Engineer: The site on this prohead protease mixes tyrosines and aliphatic side chains with asparagines and acidic residues. How does a nanobody cover the greasy parts without stranding polar groups away from water?

The target sequence is: MDKKKYLLKVLNSKEIIDMLPDKRVYFLHAVNPDKKLYLEYEIVNEYGVEYSEGNEDYTTYIVQLDIFSTGDYTELENTVKRIMIHNGFNRDMAADLYEKETGLYHCAMRFNISLPMD

The starting nanobody is: EVQLVESGGGLVQPGRSLTLSCAASGFTVSNYIMTWYRQAPGKQRELVAFIVGNLLDYADSVKGRFTISRDNAKNSIYLQMNSLRPEDTALYYCAAVSFRDAGHKDAKKYWGQGTQVTVSS

Here is the predicted structure of the unmutated complex.
Amino acid sequence: MDKKKYLLKVLNSKEIIDMLPDKRVYFLHAVNPDKKLYLEYEIVNEYGVEYSEGNEDYTTYIVQLDIFSTGDYTELENTVKRIMIHNGFNRDMAADLYEKETGLYHCAMRFNISLPMD
Amino acid sequence: EVQLVESGGGLVQPGRSLTLSCAASGFTVSNYIMTWYRQAPGKQRELVAFIVGNLLDYADSVKGRFTISRDNAKNSIYLQMNSLRPEDTALYYCAAVSFRDAGHKDAKKYWGQGTQVTVSS
């Protein structure tokens, strides 16, 4: 099962992409992004869930999303949350941070999703 | 009370089409991982298709021939089966688990009784 394919399909929704100056999301670390507003993603862990008859029925993925901005990221944050939840992700946490080295505001978000196994 | 009721099965000739329905009560289908499984006599149950939010996926054996869909107003999911083959003959089940519960081994998973599809000359 290609969990990165599912995450990318969700993050590539027109509503998210249209908000980003670069019109793309970045895996792990953005190289030369438009600092006005950009989004990084990664899958930070995965594990199997086994129930019923001793077989693994689902795989759970832990997803990190990071928004960086020189200004207000609230509209993107809210849009990403809504779209992620609508697409089967469960919200685990969010934190508002400031990156001294770059002078950027930073929203860190964690989600999980469980997908059926073949 | 939670119920899943499949319908639309039957006997069809190879190459024909059939639409299965799964009507849900006791929960809202858009908040659940909804899955079609099938099981032929003497074989293991296999995944056919699932819908999670707006994401759709299929087993390789049915990709391009089958389409899963959801109608929130009728609280139902469907399986459109085109270009049916004898090897598609099976009892078809829908199953449901909430997004949160799917990640837990004690999860409550709901099953329908199934609807028979027989593809034969």
């Amino acid at each position: 099962m290609d969990k990165k394919k599912y995450l990318l399909k969700v993050l590539n929704s027109k509503e998210i992409i249209d908000m980003l100056p670069d019109k793309r999301v970045y895996f792990l670390h953005a190289v030369n992004p438009d600092k006005k507003l950009y989004l990084e993603y990664e899958i930070v862990n995965e594990y199997g869930v086994e129930y019923s008859e001793g077989n693994e029925d689902y795989t759970t993925y832990i997803v990190q999303l990071d928004i960086f901005s020189t200004g207000d990221y609230t509209e993107l944050e809210n849009t990403v949350k809504r779209i992620m939840i609508h697409n089967g992700f469960n919200r685990d946490m969010a934190a508002d941070l400031y990156e001294k080295e770059t002078g950027l505001y930073h929203c860190a978000m964690r989600f999980n999703i469980s997908l059926p196994m073949d | 009370e939670v119920q899943l009721v499949e319908s639309g099965g039957g006997l069809v000739q190879p190459g024909r089409s059939l639409t299965l329905s799964c009507a849900a009560s006791g929960f809202t289908v858009s908040n659940y991982i909804m899955t079609w499984y099938r099981q032929a006599p003497g074989k293991q149950r296999e995944l056919v298709a699932f819908i999670v939010g707006n994401l759709l996926d299929y087993a390789d054996s049915v990709k391009g021939r089958f389409t899963i869909s959801r109608d929130n107003a009728k609280n139902s999911i469907y399986l459109q089966m085109n270009s049916l083959r004898p090897e598609d003959t099976a009892l078809y089940y829908c199953a449901a688990v909430s997004f949160r519960d799917a990640g837990h081994k004690d999860a409550k998973k709901y099953w329908g009784q199934g609807t028979q599809v027989t593809v034969s000359s």

Analyst: We can compare candidates, each against the working design, meaning the best so far. Every structure and binding effect here is computed rather than measured. Numbering runs sequentially along each chain, not by an antibody scheme, and swaps are always in the binder.

Engineer: In CDR3, F99 rests on target G88 and makes a backbone hydrogen bond to target N90. What happens to binding with F99I?

Analyst: It probably improves, so F99I enters the working design. Both contacts survive. Binder I33 gains target S114, and binder V97 and A102 gain target Y51, while binder N54 loses its backbone bond to target N87. The smaller side chain may let the loops settle differently.

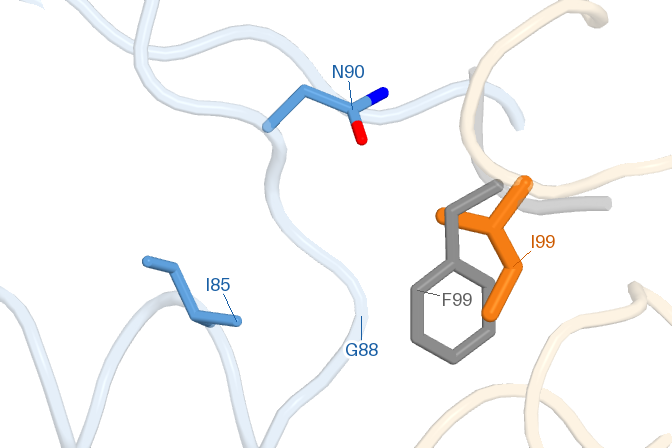
F99I beside target G88 and N90, with the old side chain gray, the new one orange and target residues blue. Throughout, dashed lines are the polar contacts of just the one model drawn; a bond that most other predictions lack is treated as absent in the text.

Engineer: Also in CDR3, A102 has a backbone bond to target Y51, and K105 grazes target V49, E50 and Y51. Which direction does binding move with A102H+K105L?

Analyst: Sharply downward, in the prediction. H102 hydrogen-bonds to target Y51 and S114, but L105 finds no steady partner, and binder R45 loses its salt bridge to target E53. Neither swap can be blamed separately.

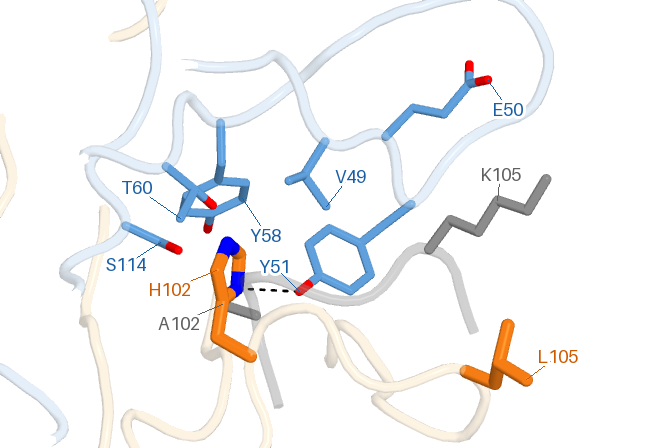
A102H+K105L with target E50, Y51, Y58 and S114.

Engineer: I33 in CDR1 lies against target Y58, S114 and P116, and L55 in CDR2 against target Y6 and L115. Is I33L+L55M expected to enhance or reduce affinity?

Analyst: It is expected to reduce it greatly. M55 adds target M1 and a backbone bond to Y6, but L33 loses S114, and the binder's R45 bridge goes. Isoleucine's branching may fit better, though the pairing leaves that uncertain.

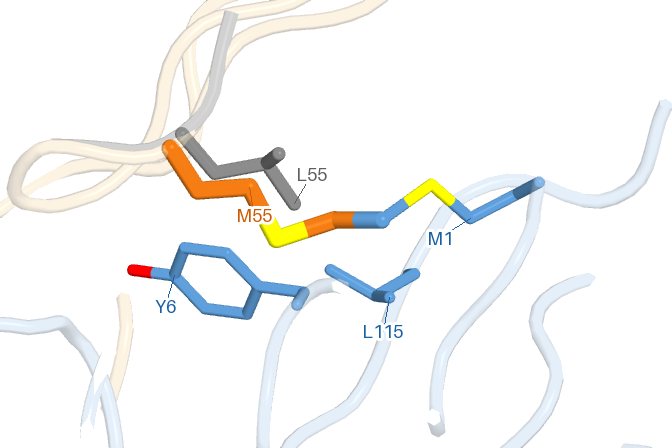
L55M with target M1, Y6 and L115.

Engineer: What happens with K105R, where the lysine only skims target V49, E50 and Y51?

Analyst: Binding probably stays level. Arginine keeps the charge and is just as peripheral.

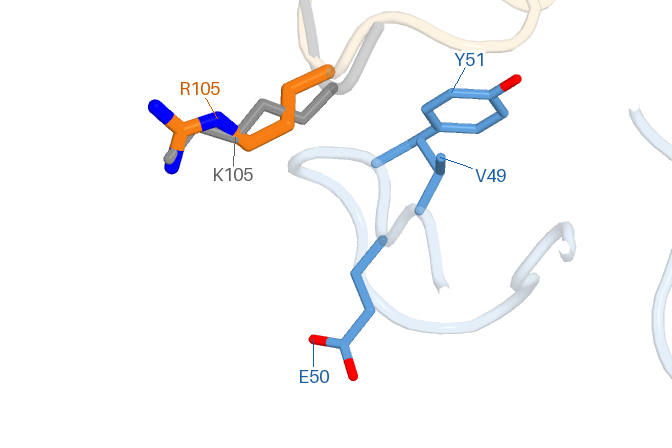
K105R near target V49, E50 and Y51.

Engineer: In CDR2, F50 covers target L115 and P116, while G53 brushes target H86, N87 and G88. Which way does binding move with F50V+G53Q?

Analyst: Steeply downward, as modelled. V50 keeps only P116, Q53 meets N87, and binder I33 and V97 lose target S114 and Y51 respectively. Lost ring packing or crowding at the former glycine could be responsible.

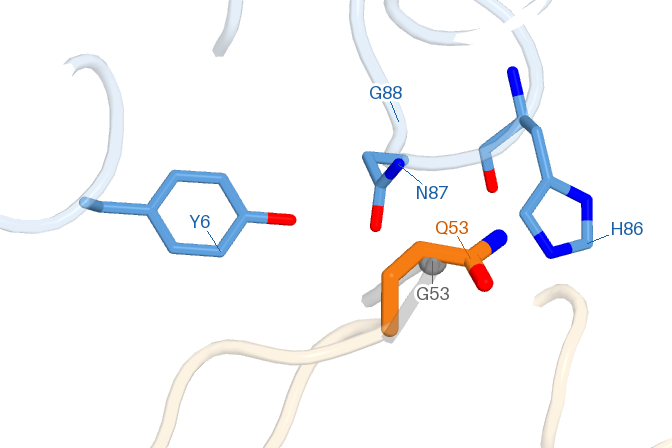
G53Q with target H86, N87 and G88.

Engineer: Is F50N, replacing that same ring over target L115 and P116, expected to enhance or reduce affinity?

Analyst: A large reduction is expected. No reliable bound arrangement emerges, so the new contacts are unknown. A polar amide plausibly suits this nonpolar patch poorly.

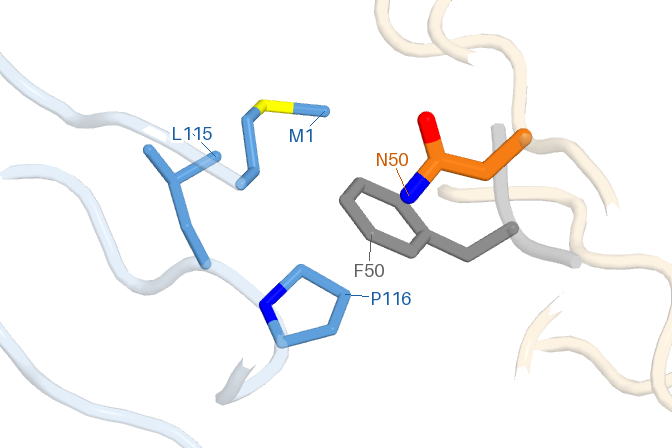
F50N with target M1, L115 and P116.

Engineer: K109 in CDR3 lies along target Y51 and Y58 and forms a salt bridge with target D57. What happens with K109P?

Analyst: Binding probably holds steady. Proline retains only Y51, which suggests the salt bridge is dispensable.

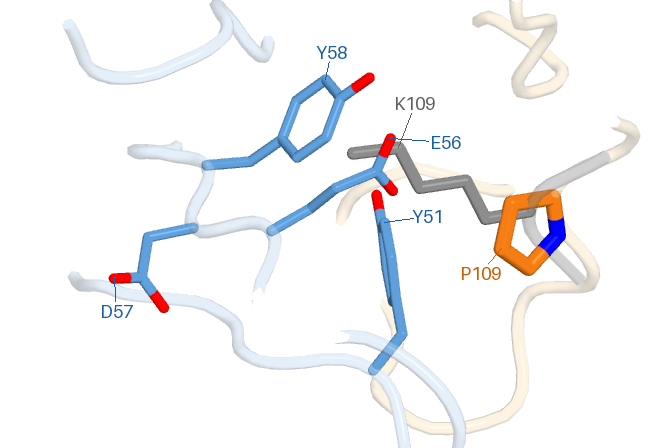
K109P with target Y51, D57 and Y58.

Engineer: Take F50 again, on target L115 and P116, and K105, at the fringe of target V49 to Y51. Where does F50V+K105Y move binding?

Analyst: Nowhere; the prediction stays flat. Y105 remains marginal, and V50 holds P116, which binder T35 gains and binder I33 loses. Position 50 apparently can accept a smaller hydrophobic residue, casting suspicion on G53Q in the earlier pair.

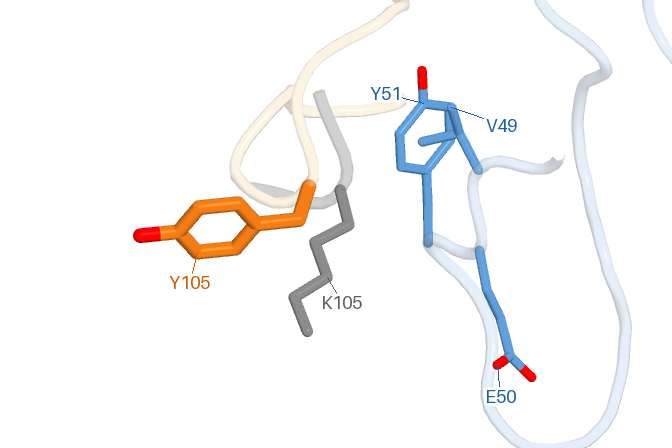
K105Y near target V49, E50 and Y51.

Engineer: The binder's own D57, in CDR2, touches target M1. Should D57N enhance or reduce affinity?

Analyst: It is expected to do neither. N57 hardly reaches target M1 or D118. Binder L47 loses D118 and the R45 bridge disappears, so neither contact seems essential.

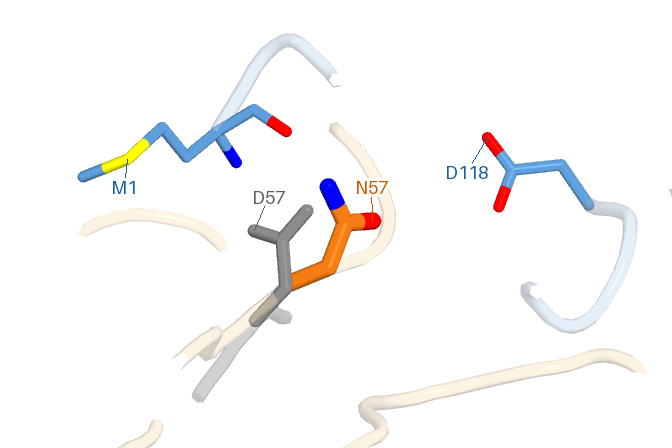
Binder D57N near target M1 and D118.

Engineer: R100 in CDR3 scarcely meets target N90. What happens when the binder carries R100K?

Analyst: Binding is probably unchanged. Lysine offers the same charge and the same glancing contact.

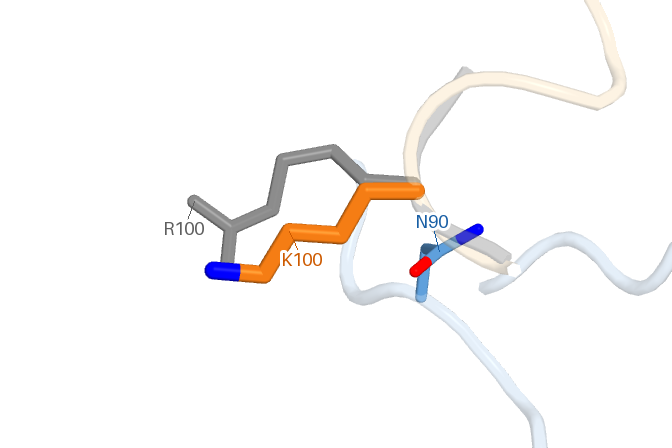
R100K near target N90.

Engineer: G103 in CDR3 makes a backbone hydrogen bond to target S114. Which direction does binding take with G103Y?

Analyst: It is predicted to stay flat. Tyrosine trades that bond for packing against target T60, and binder R45 and K109 lose their salt bridges. Gains and losses may cancel.

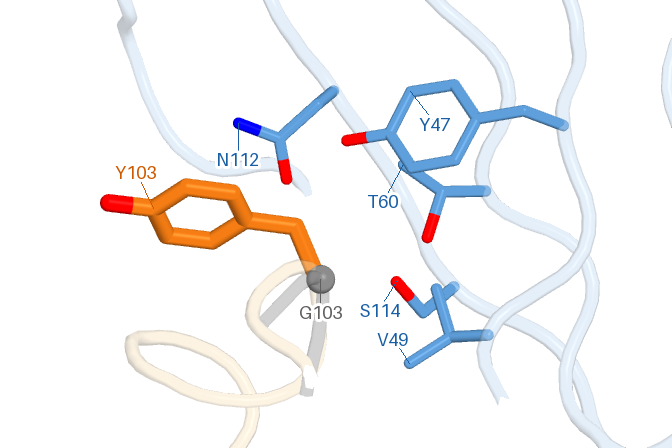
G103Y with target Y47, T60 and S114.

Engineer: Is L55R, changing the leucine against target Y6 and L115, expected to be enhancing or reducing?

Analyst: Reducing, by the prediction. Arginine keeps both neighbors and bonds to the backbone of target M1. Placing a charge in largely nonpolar surroundings may cost more than that bond returns.

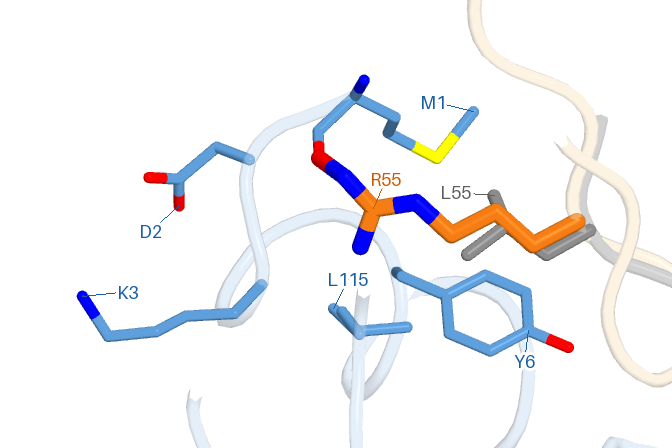
L55R with target M1, Y6 and L115.

Engineer: Back at binder D57, resting on target M1, what happens with D57T?

Analyst: Binding probably stays level. Threonine only brushes M1, and the R45 bridge goes again. As with asparagine, the acid appears unnecessary.

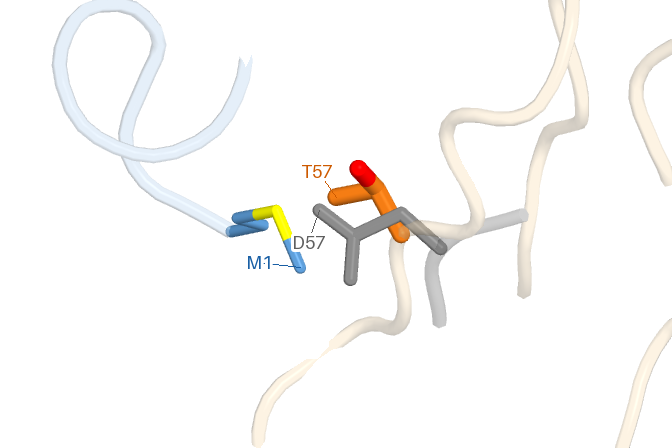
Binder D57T near target M1.

Engineer: G103 bonds to target S114, and K109 engages target Y51, D57 and Y58. Which way does binding move with G103P+K109P?

Analyst: Strongly upward in the prediction, and both swaps join the working design. P103 sits against target T60, with a backbone bond to target Y47 replacing the one to S114. P109 keeps Y51. Proline restricts the backbone and may hold CDR3 in a suitable shape, which tyrosine at 103 would not enforce. Since K109P alone is neutral, G103P seems important, but it may need its partner.

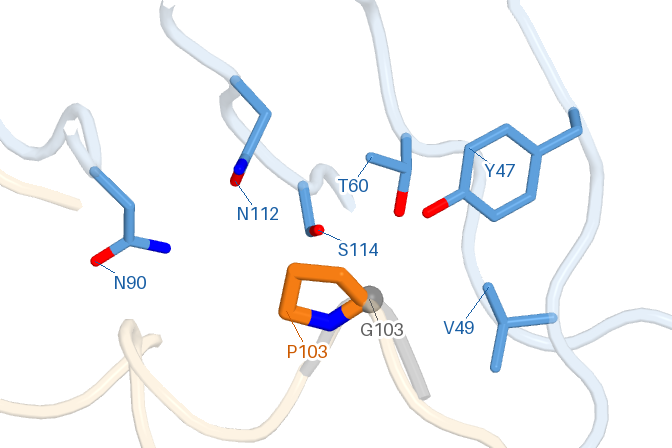
G103P with target Y47, T60 and S114.

Engineer: V97 in CDR3 nestles against target Y51 and Y58. Is V97F expected to enhance or reduce affinity?

Analyst: It is expected to reduce it severely, and the complex cannot be placed with confidence. The ring is probably too bulky for the space beside those tyrosines.

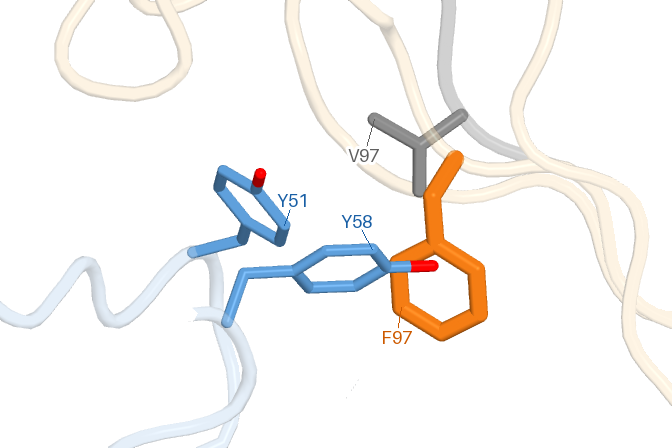
V97F laid onto the working design's pose, with target Y51 and Y58.

Engineer: N54 in CDR2 now hydrogen-bonds to target Y6 and N87, while I99 contacts target G88 and N90. What happens with N54Y+I99H?

Analyst: Binding probably deteriorates a great deal. Y54 lies on target H86 and N87, and H99 adds hydrogen bonds to G88 and N90. However, binder I33 loses target P116, and binder L55 loses target M1 and L115. The new polar bonds may not repay that packing, though neither swap is isolated.

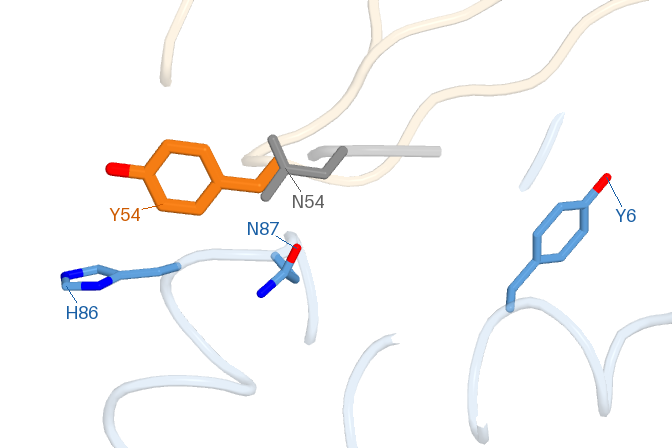
N54Y with target Y6, H86 and N87.

Engineer: In CDR2, V52 lightly touches target Y6, N87, G88 and L115, and L56 has no lasting partner. Where does V52N+L56V move binding?

Analyst: Downward, as computed. N52 bonds to the backbone of target S114 and V56 grazes target M1, but binder I33 loses target P116 and binder N54 loses its bond to target Y6. The new bond may pull CDR2 out of position.

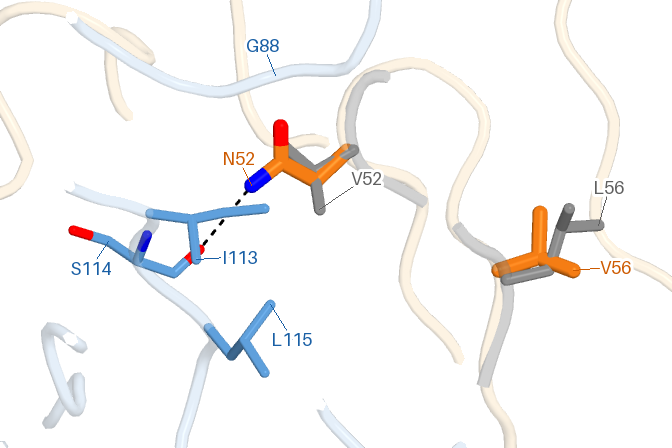
V52N+L56V with target G88, S114 and L115.

Engineer: L55 now contacts target M1, Y6 and L115. Should L55F be enhancing or reducing?

Analyst: Neither is expected. Phenylalanine keeps those partners and adds target K3, suggesting that leucine already supplies the useful nonpolar surface.

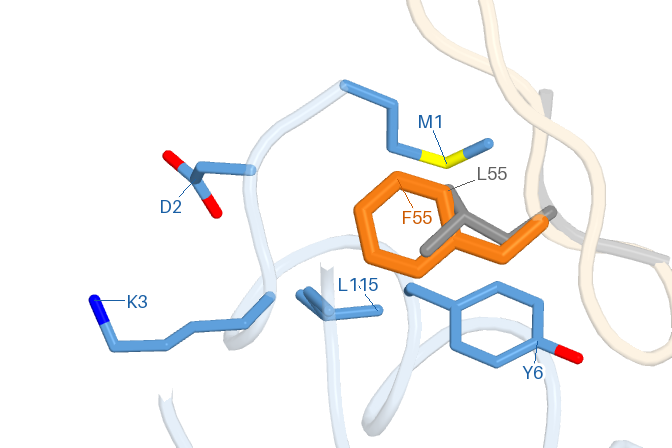
L55F with target M1, K3, Y6 and L115.

Engineer: G53 sits just within reach of target Y6, H86, N87 and G88. What happens with G53H?

Analyst: Binding probably deteriorates sharply. Histidine presses against H86, N87 and G88 and bonds to the H86 backbone, yet binder N54 and P103 lose their backbone bonds to target Y6 and Y47. As suspected with glutamine, a bulky side chain here may displace the binder.

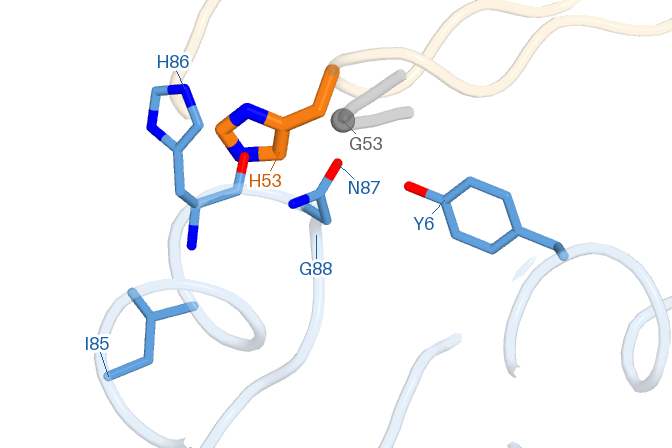
G53H with target Y6, H86, N87 and G88.

Engineer: Which design ranks highest overall?

Analyst: The one carrying F99I+G103P+K109P, with a confidently modelled interface and much better predicted binding than the start.

Its sequence is: EVQLVESGGGLVQPGRSLTLSCAASGFTVSNYIMTWYRQAPGKQRELVAFIVGNLLDYADSVKGRFTISRDNAKNSIYLQMNSLRPEDTALYYCAAVSIRDAPHKDAKPYWGQGTQVTVSS

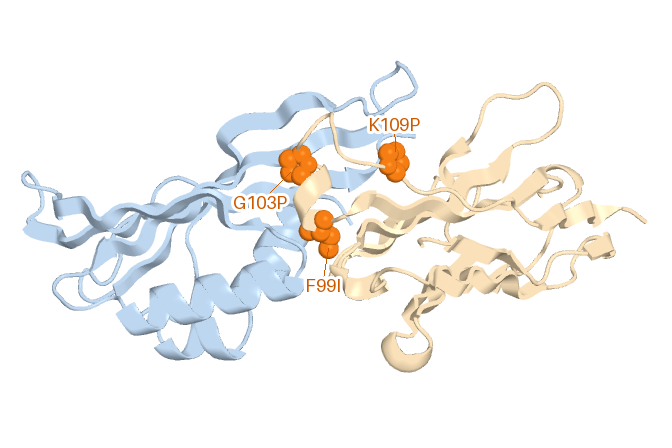
The whole final complex, with the target pale blue, the binder pale orange and the side chains of F99I+G103P+K109P as orange spheres.

Engineer: So what does this target want from a binder?

Analyst: The predictions favor compact nonpolar side chains around target Y51 and Y58, supplied by binder I33, V97, A107 and P109. They favor hydrophobic cover for target Y6, L115 and P116, from framework L47, F50 and leucine or phenylalanine at binder position 55. In CDR3 they prefer isoleucine at 99 and prolines together at 103 and 109. In CDR2 they favor keeping glycine at 53, beside N54 and its bonds to target Y6 and N87.

They disfavor bulk at binder positions 53 and 97, asparagine at 50 and arginine at 55, while positions 57, 100 and 105 tolerate conservative swaps. Extra hydrogen bonds alone are a poor guide, since several candidates gain them, lose existing contacts and are predicted to bind less well.